# Designing an antibody Fv against a Clostridium acetyltransferase

The target is an acetyltransferase (GNAT) domain-containing protein from Clostridium: MLSHKGTEAINADRLLLRRFELSDAYDMFKNWANDSEVTKFLSWKPHSSIEVTKEILEKWGNEYNNNIYNWAIELKEIGEVIGSICIVKLDEKNYSCEIGYCTSRIYWGKGIMSESLKAVIDYLFLK

The starting antibody Fv is: VH: EVQLVQSGAEVKKPGASVKVSCKASGYASQILWSYWVRQAPGQGLEWIGEINIYTGQTNFNEKFKSRATLTVDTSTSTAYLELSSLRSEDTAVYYCARGNSFKYWGQGTLVTVSS VL: DIQMTQSPSSLSASVGDRVTITCKASQNINKFFAWFQQKPGKAPKGLIYSATKLHSGVPSRFSGSGSGTDFTLTISSLQPEDFATYYCQQNYELPPTFGQGTKVEIK

All structures and binding effects here come from computation, not experiment.

## The heavy chain near Glu80

The first design combines H:p.Thr55Ser with H:p.Gly99Asp and is predicted to bind more weakly. (H: and L: mark the antibody's heavy and light chains, each numbered sequentially; target residues have no prefix.) H:Gly99 only grazes Glu80, whereas aspartate presses a negative charge against it, a likely source of repulsion. Either side chain at H:55 just brushes Arg105. The starting Fv remains the working design.

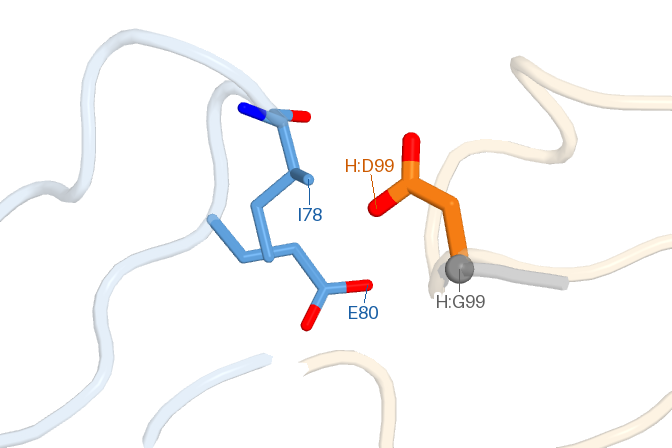
H:p.Gly99Asp beside Ile78 and Glu80, with the old residue in gray, the new one in orange and target residues in blue. Here and below, any dashes link polar atoms that lie close in one sampled model; only those that persist from model to model count as bonds in the text.

## CDR-L2 beside Arg18 and Glu21

With L:p.Lys53Arg and L:p.His55Phe, predicted affinity increases. Arginine keeps the lysine's salt bridge to Glu21 and also lies against Arg18. Both are positive, but flat guanidinium groups can stack, which may offset the repulsion. Phenylalanine, like the histidine it replaces, only skims Ile78. Both substitutions enter the working design.

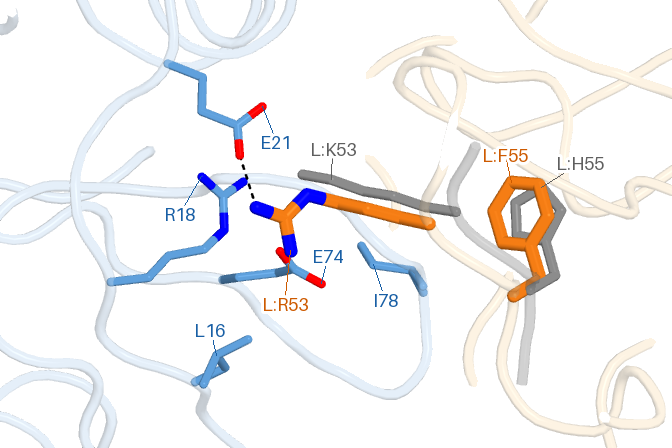
L:p.Lys53Arg and L:p.His55Phe with Arg18, Glu21, Glu74 and Ile78.

## CDR-H2 at Arg105 and Ile106

Pairing H:p.Ser29Ala with H:p.Tyr54Leu is predicted to be advantageous. H:Tyr54 rests on Arg105, while leucine settles against Ile106, a natural hydrophobic partner. Position H:29 makes no lasting target contact before or after, so leucine is the more visible explanation, though its effect is not isolated. Elsewhere, L:Phe55 now meets Ile78. Both substitutions are carried forward.

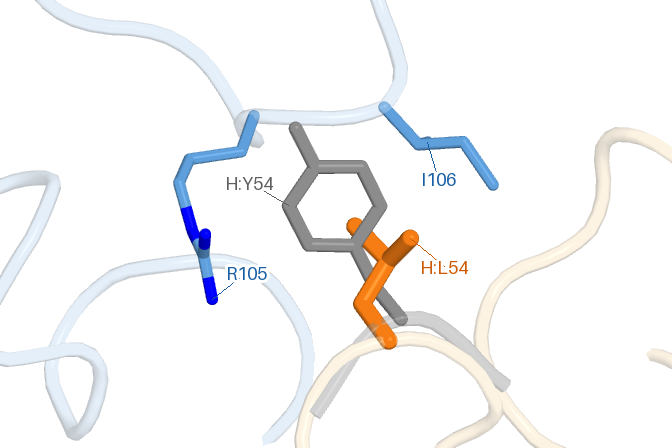
H:p.Tyr54Leu next to Arg105 and Ile106.

## The light chain and the Glu74–Glu80 stretch

A design with L:p.Tyr49Phe and L:p.Asn91Ser ranks lower than the working design. The framework residue L:Tyr49 hydrogen-bonds to Glu74 and lies against Glu74 and Gly79. Phenylalanine lacks the hydroxyl and keeps only the Gly79 contact, while L:Arg53 trades its salt bridge to Glu21 for one to Glu74. Serine at L:91 touches Tyr26 as asparagine does, so suspicion falls on the missing hydroxyl. The pair is dropped.

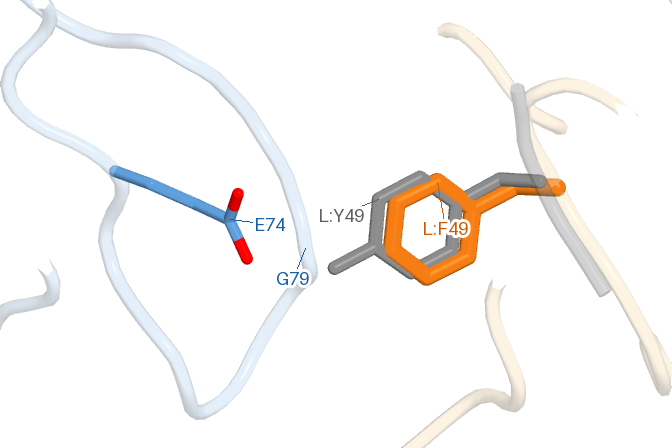
L:p.Tyr49Phe with Glu74 and Gly79.

Next come H:p.Gly99Asp and L:p.Arg53Lys, and predicted affinity is far lower. Aspartate again crowds the like-charged Glu80, and lysine holds Glu21 but gives up the close fit against Arg18. In CDR-H3, H:Lys103 also loses its salt bridge to Glu77 and its contact with Ile78. Costs in both chains may be adding up, and neither change is kept.

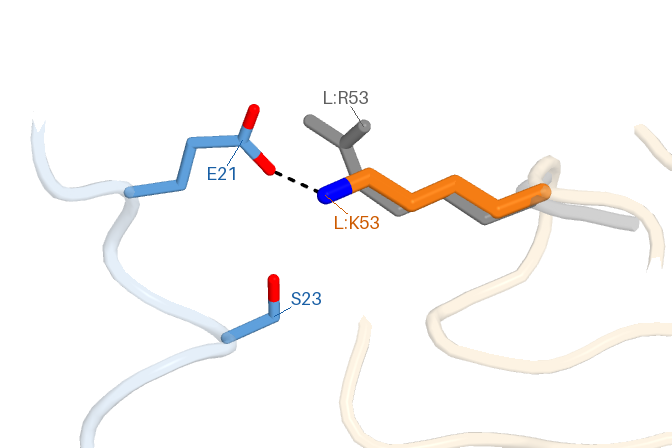
L:p.Arg53Lys near Glu21 and Ser23, with the previous binder superimposed on the new pose.

The combination of L:p.Tyr49Ser and L:p.Arg53Tyr is predicted to bind more weakly. Serine appears too short to reach Glu74 or Gly79. Tyrosine at L:53 still meets Glu21, but through a neutral hydrogen bond in place of a salt bridge. Nearby, H:Lys103 loses its salt bridge to Glu77 and H:Tyr104 its hydrogen bond to the same residue. The working design stands.

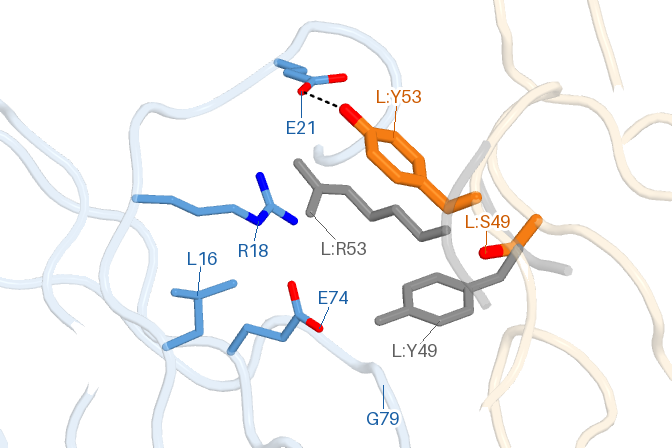
L:p.Arg53Tyr and L:p.Tyr49Ser with Arg18, Glu21, Glu74 and Gly79.

## CDR-H3 and the light-chain loops

Predicted affinity decreases sharply with H:p.Gly99Arg and L:p.Phe32Leu. Arginine looks well placed, reaching Glu80 and hydrogen-bonding to the backbone of Ile78 and Gly79, although neighboring CDR-H3 residues lose contacts. L:Phe32 spreads across Leu22, Ser23, Ala25, Tyr26 and Lys54, whereas leucine retains only Ser23 and Tyr26. The lost aromatic surface, the bulk of arginine, or both could be responsible, and both changes are discarded.

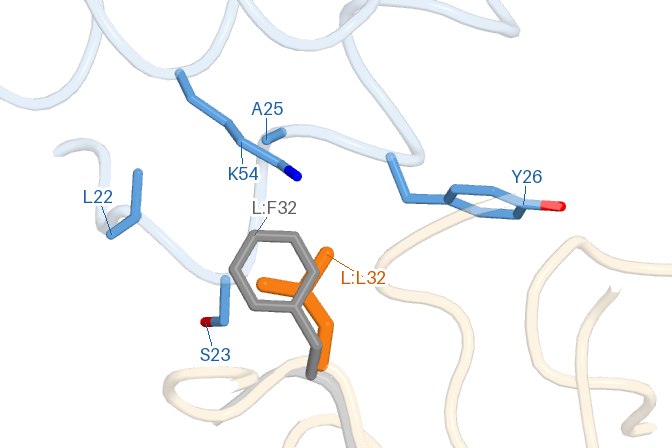
L:p.Phe32Leu with Leu22, Ser23, Ala25, Tyr26 and Lys54.

Introducing L:p.Arg53Lys alongside L:p.Phe55Gln gives a design that ranks lower. Lysine once more keeps the Glu21 salt bridge without nestling against Arg18, and polar glutamine abandons the hydrophobic contact that L:Phe55 makes with Ile78. The result supports keeping arginine and phenylalanine, without revealing which matters more.

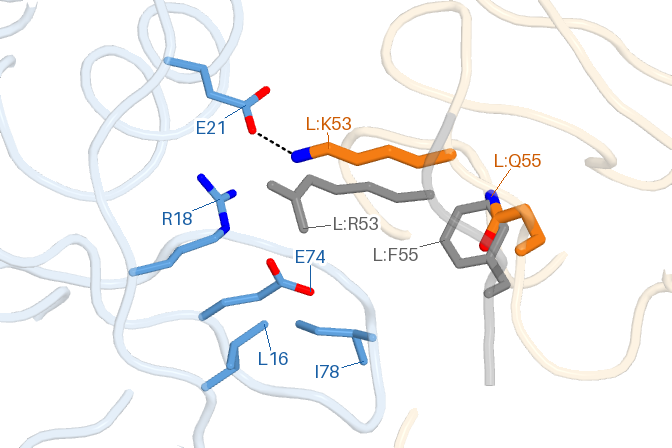
L:p.Arg53Lys and L:p.Phe55Gln with Arg18, Glu21, Glu74 and Ile78.

## Around Arg105 and Lys54

Together, H:p.Leu54Arg and L:p.Tyr92Arg are predicted to be highly damaging. At H:54, a hydrophobic contact with Ile106 gives way to a positive charge against Arg105. L:Tyr92 lies along the target's Lys54 and forms a backbone hydrogen bond with it; arginine loses both interactions and leaves like charges close together. Unlike L:Arg53, neither new arginine has a salt bridge to compensate, which probably contributes to the drop. Neither is retained.

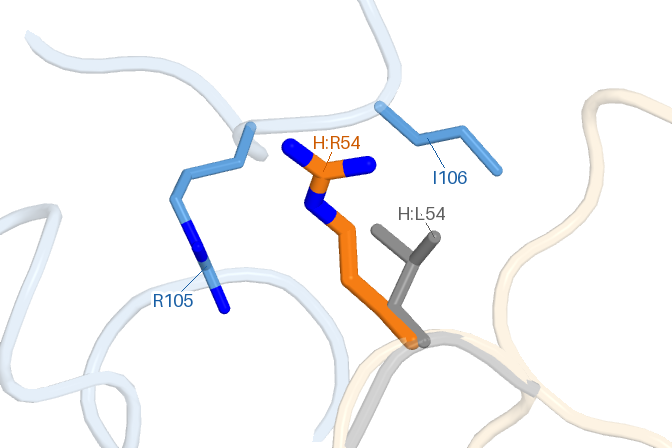
H:p.Leu54Arg beside Arg105 and Ile106.

## Glu77 and the Leu22–Tyr26 helix

The design carrying H:p.Lys103Asp and L:p.Phe32Trp is predicted to bind much more weakly. H:Lys103 forms a salt bridge with Glu77, hydrogen-bonds to its backbone and touches Ile78. Aspartate forfeits all of this and sits near the negative Glu80. Tryptophan covers the same target residues as L:Phe32, so the charge reversal is the likelier cause, though the larger ring is not cleared of blame. The working design is unchanged.

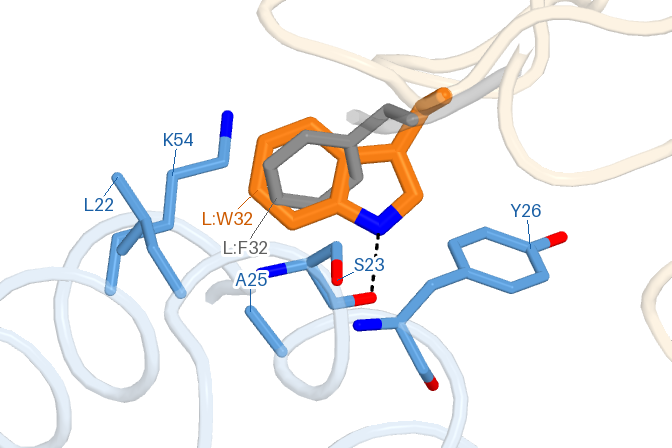
L:p.Phe32Trp with Leu22, Ser23, Ala25, Tyr26 and Lys54.

## The heavy-chain loops from Tyr26 to Lys110

H:p.Ser101Thr with H:p.Phe102Tyr is predicted to be tolerated, leaving the ranking about the same. H:Ser101 hardly reaches Tyr26, while threonine hydrogen-bonds to the Ile78 backbone and touches Gly79. Neither ring at H:102 engages the target steadily. The gains may be cancelled by losses elsewhere, including the salt bridge from H:Lys103 to Glu77. The pair is not adopted.

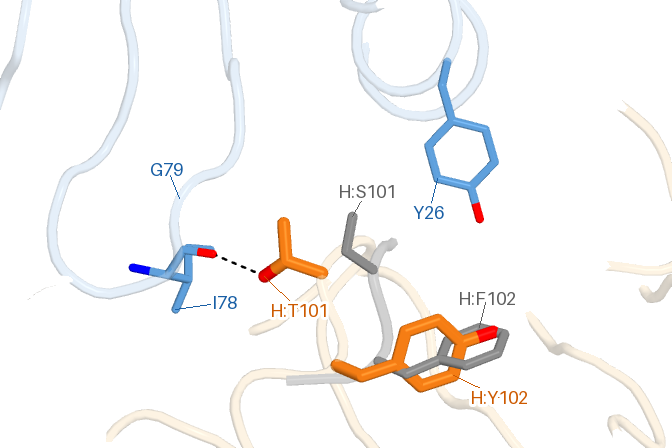
H:p.Ser101Thr and H:p.Phe102Tyr with Tyr26, Ile78 and Gly79.

With H:p.Gln30Leu and H:p.Tyr35Phe, predicted affinity is essentially unchanged. H:Gln30 sits loosely by Ile106, Tyr107 and Lys110, and leucine makes a backbone hydrogen bond to Tyr107, which needs no particular side chain. Phenylalanine at H:35 leans on Lys30 just as tyrosine does, suggesting that this hydroxyl is dispensable. The working design keeps its original residues.

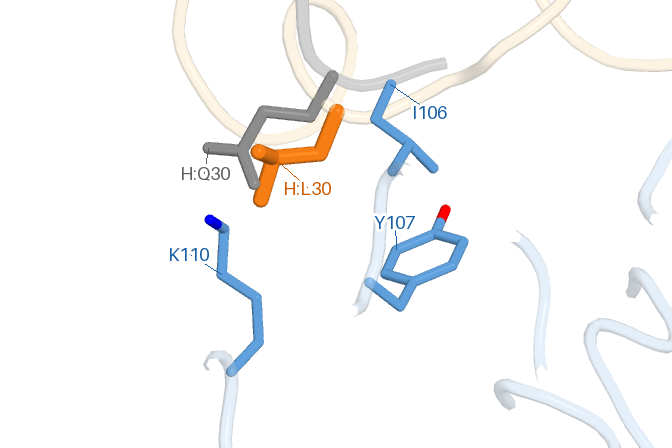
H:p.Gln30Leu near Ile106, Tyr107 and Lys110.

The pairing of H:p.Gly99Asn and H:p.Phe102Leu is predicted to bind more tightly. Where glycine scarcely meets Glu80, asparagine hydrogen-bonds to it and to the Ile78 backbone. Its amide is about the size of aspartate's carboxylate but is uncharged and donates hydrogen bonds, and it is much smaller than arginine, which could reconcile the results at H:99. Position H:102 still has no stable target contact, though leucine might help indirectly. Both substitutions join the working design.

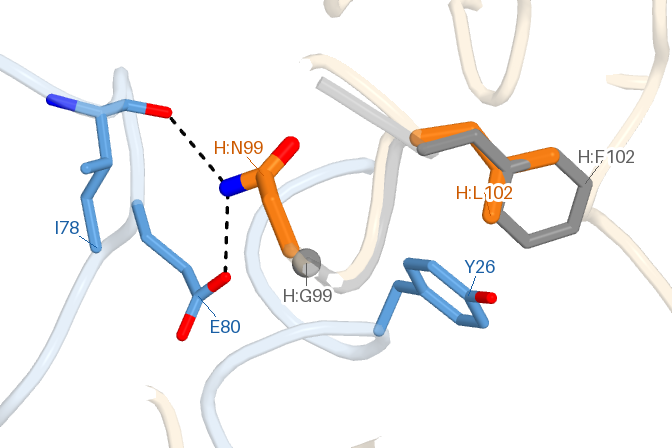
H:p.Gly99Asn and H:p.Phe102Leu with Tyr26, Ile78 and Glu80.

## The light chain at Glu21 and Lys54

For L:p.Arg53Phe with L:p.Tyr92Ile, predicted affinity is lower. Phenylalanine touches Glu21 but cannot form arginine's salt bridge, and the Arg18 contact disappears. Isoleucine at L:92 makes only glancing contact with Lys54, losing the tyrosine's packing and backbone hydrogen bond. Either loss could account for the result, and both changes are set aside.

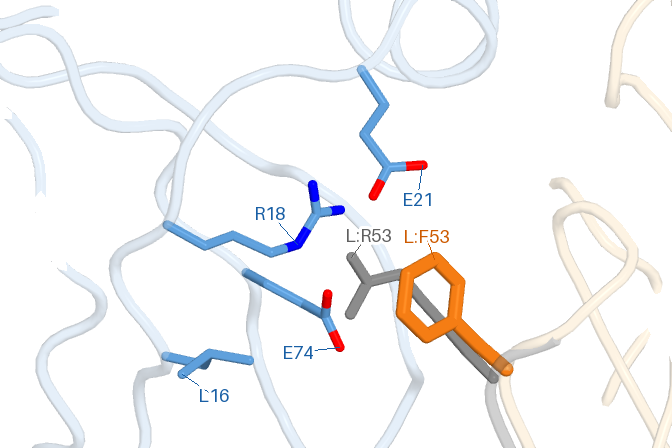
L:p.Arg53Phe with Leu16, Arg18, Glu21 and Glu74.

## CDR-H2 near Asn34

H:p.Thr55Ser plus H:p.Gln57Asn ranks about level with the working design. H:Thr55 and H:Gln57 only brush Arg105 and Asn34, respectively, and their smaller replacements lose even that. These marginal contacts seem to contribute little, and the pair is not taken up.

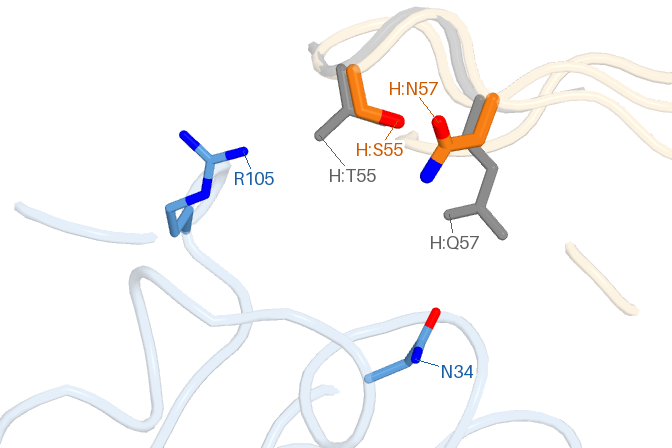
H:p.Thr55Ser and H:p.Gln57Asn near Asn34 and Arg105.

## The resulting Fv and the target's preferences

The best design carries H:p.Ser29Ala, H:p.Tyr54Leu, H:p.Gly99Asn, H:p.Phe102Leu, L:p.Lys53Arg and L:p.His55Phe. It ranks far higher than the start, and its interface is predicted with confidence.

Its sequence is: VH: EVQLVQSGAEVKKPGASVKVSCKASGYAAQILWSYWVRQAPGQGLEWIGEINILTGQTNFNEKFKSRATLTVDTSTSTAYLELSSLRSEDTAVYYCARNNSLKYWGQGTLVTVSS VL: DIQMTQSPSSLSASVGDRVTITCKASQNINKFFAWFQQKPGKAPKGLIYSATRLFSGVPSRFSGSGSGTDFTLTISSLQPEDFATYYCQQNYELPPTFGQGTKVEIK

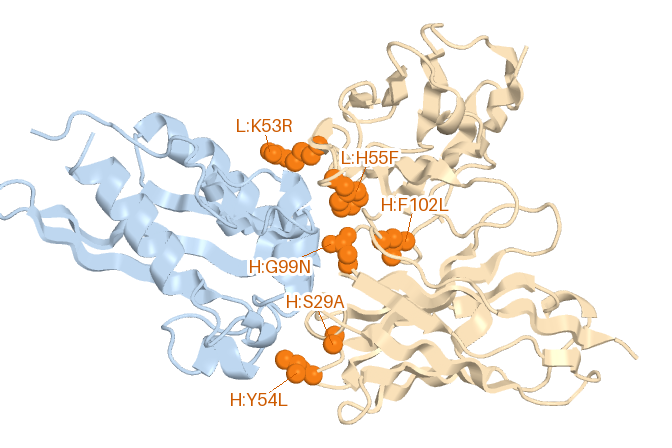
The whole final complex, with the target in pale blue, the binder in pale orange and side chains that differ from the start as orange spheres.

Along the acidic Glu74–Glu80 stretch, the predictions favor hydrogen-bond donors: a compact, neutral asparagine at H:99 for Glu80, lysine at H:103 and tyrosine at H:104 for Glu77, and tyrosine at L:49 for Glu74. They also favor arginine at L:53 between Glu21 and Arg18, hydrophobic partners for Ile78 and Ile106 at L:55 and H:54, and aromatic rings at L:32 and L:92 against the Leu22–Tyr26 helix and Lys54.

Other contacts anchor the modelled interface but are untested by substitution. H:Asn100 hydrogen-bonds to Asp27 and Asn31, H:Trp33 lies against Lys30, and H:Glu50 forms a salt bridge with that lysine. Positions H:30, H:35, H:55, H:57, H:101 and H:102 appear more permissive.

Because the substitutions come in pairs, each individual preference is an inference. Overall, the predictions argue against acidic side chains near Glu77 and Glu80, uncompensated positive charges near Arg105 and Lys54, and smaller residues that give up the contacts made at L:32 and L:49.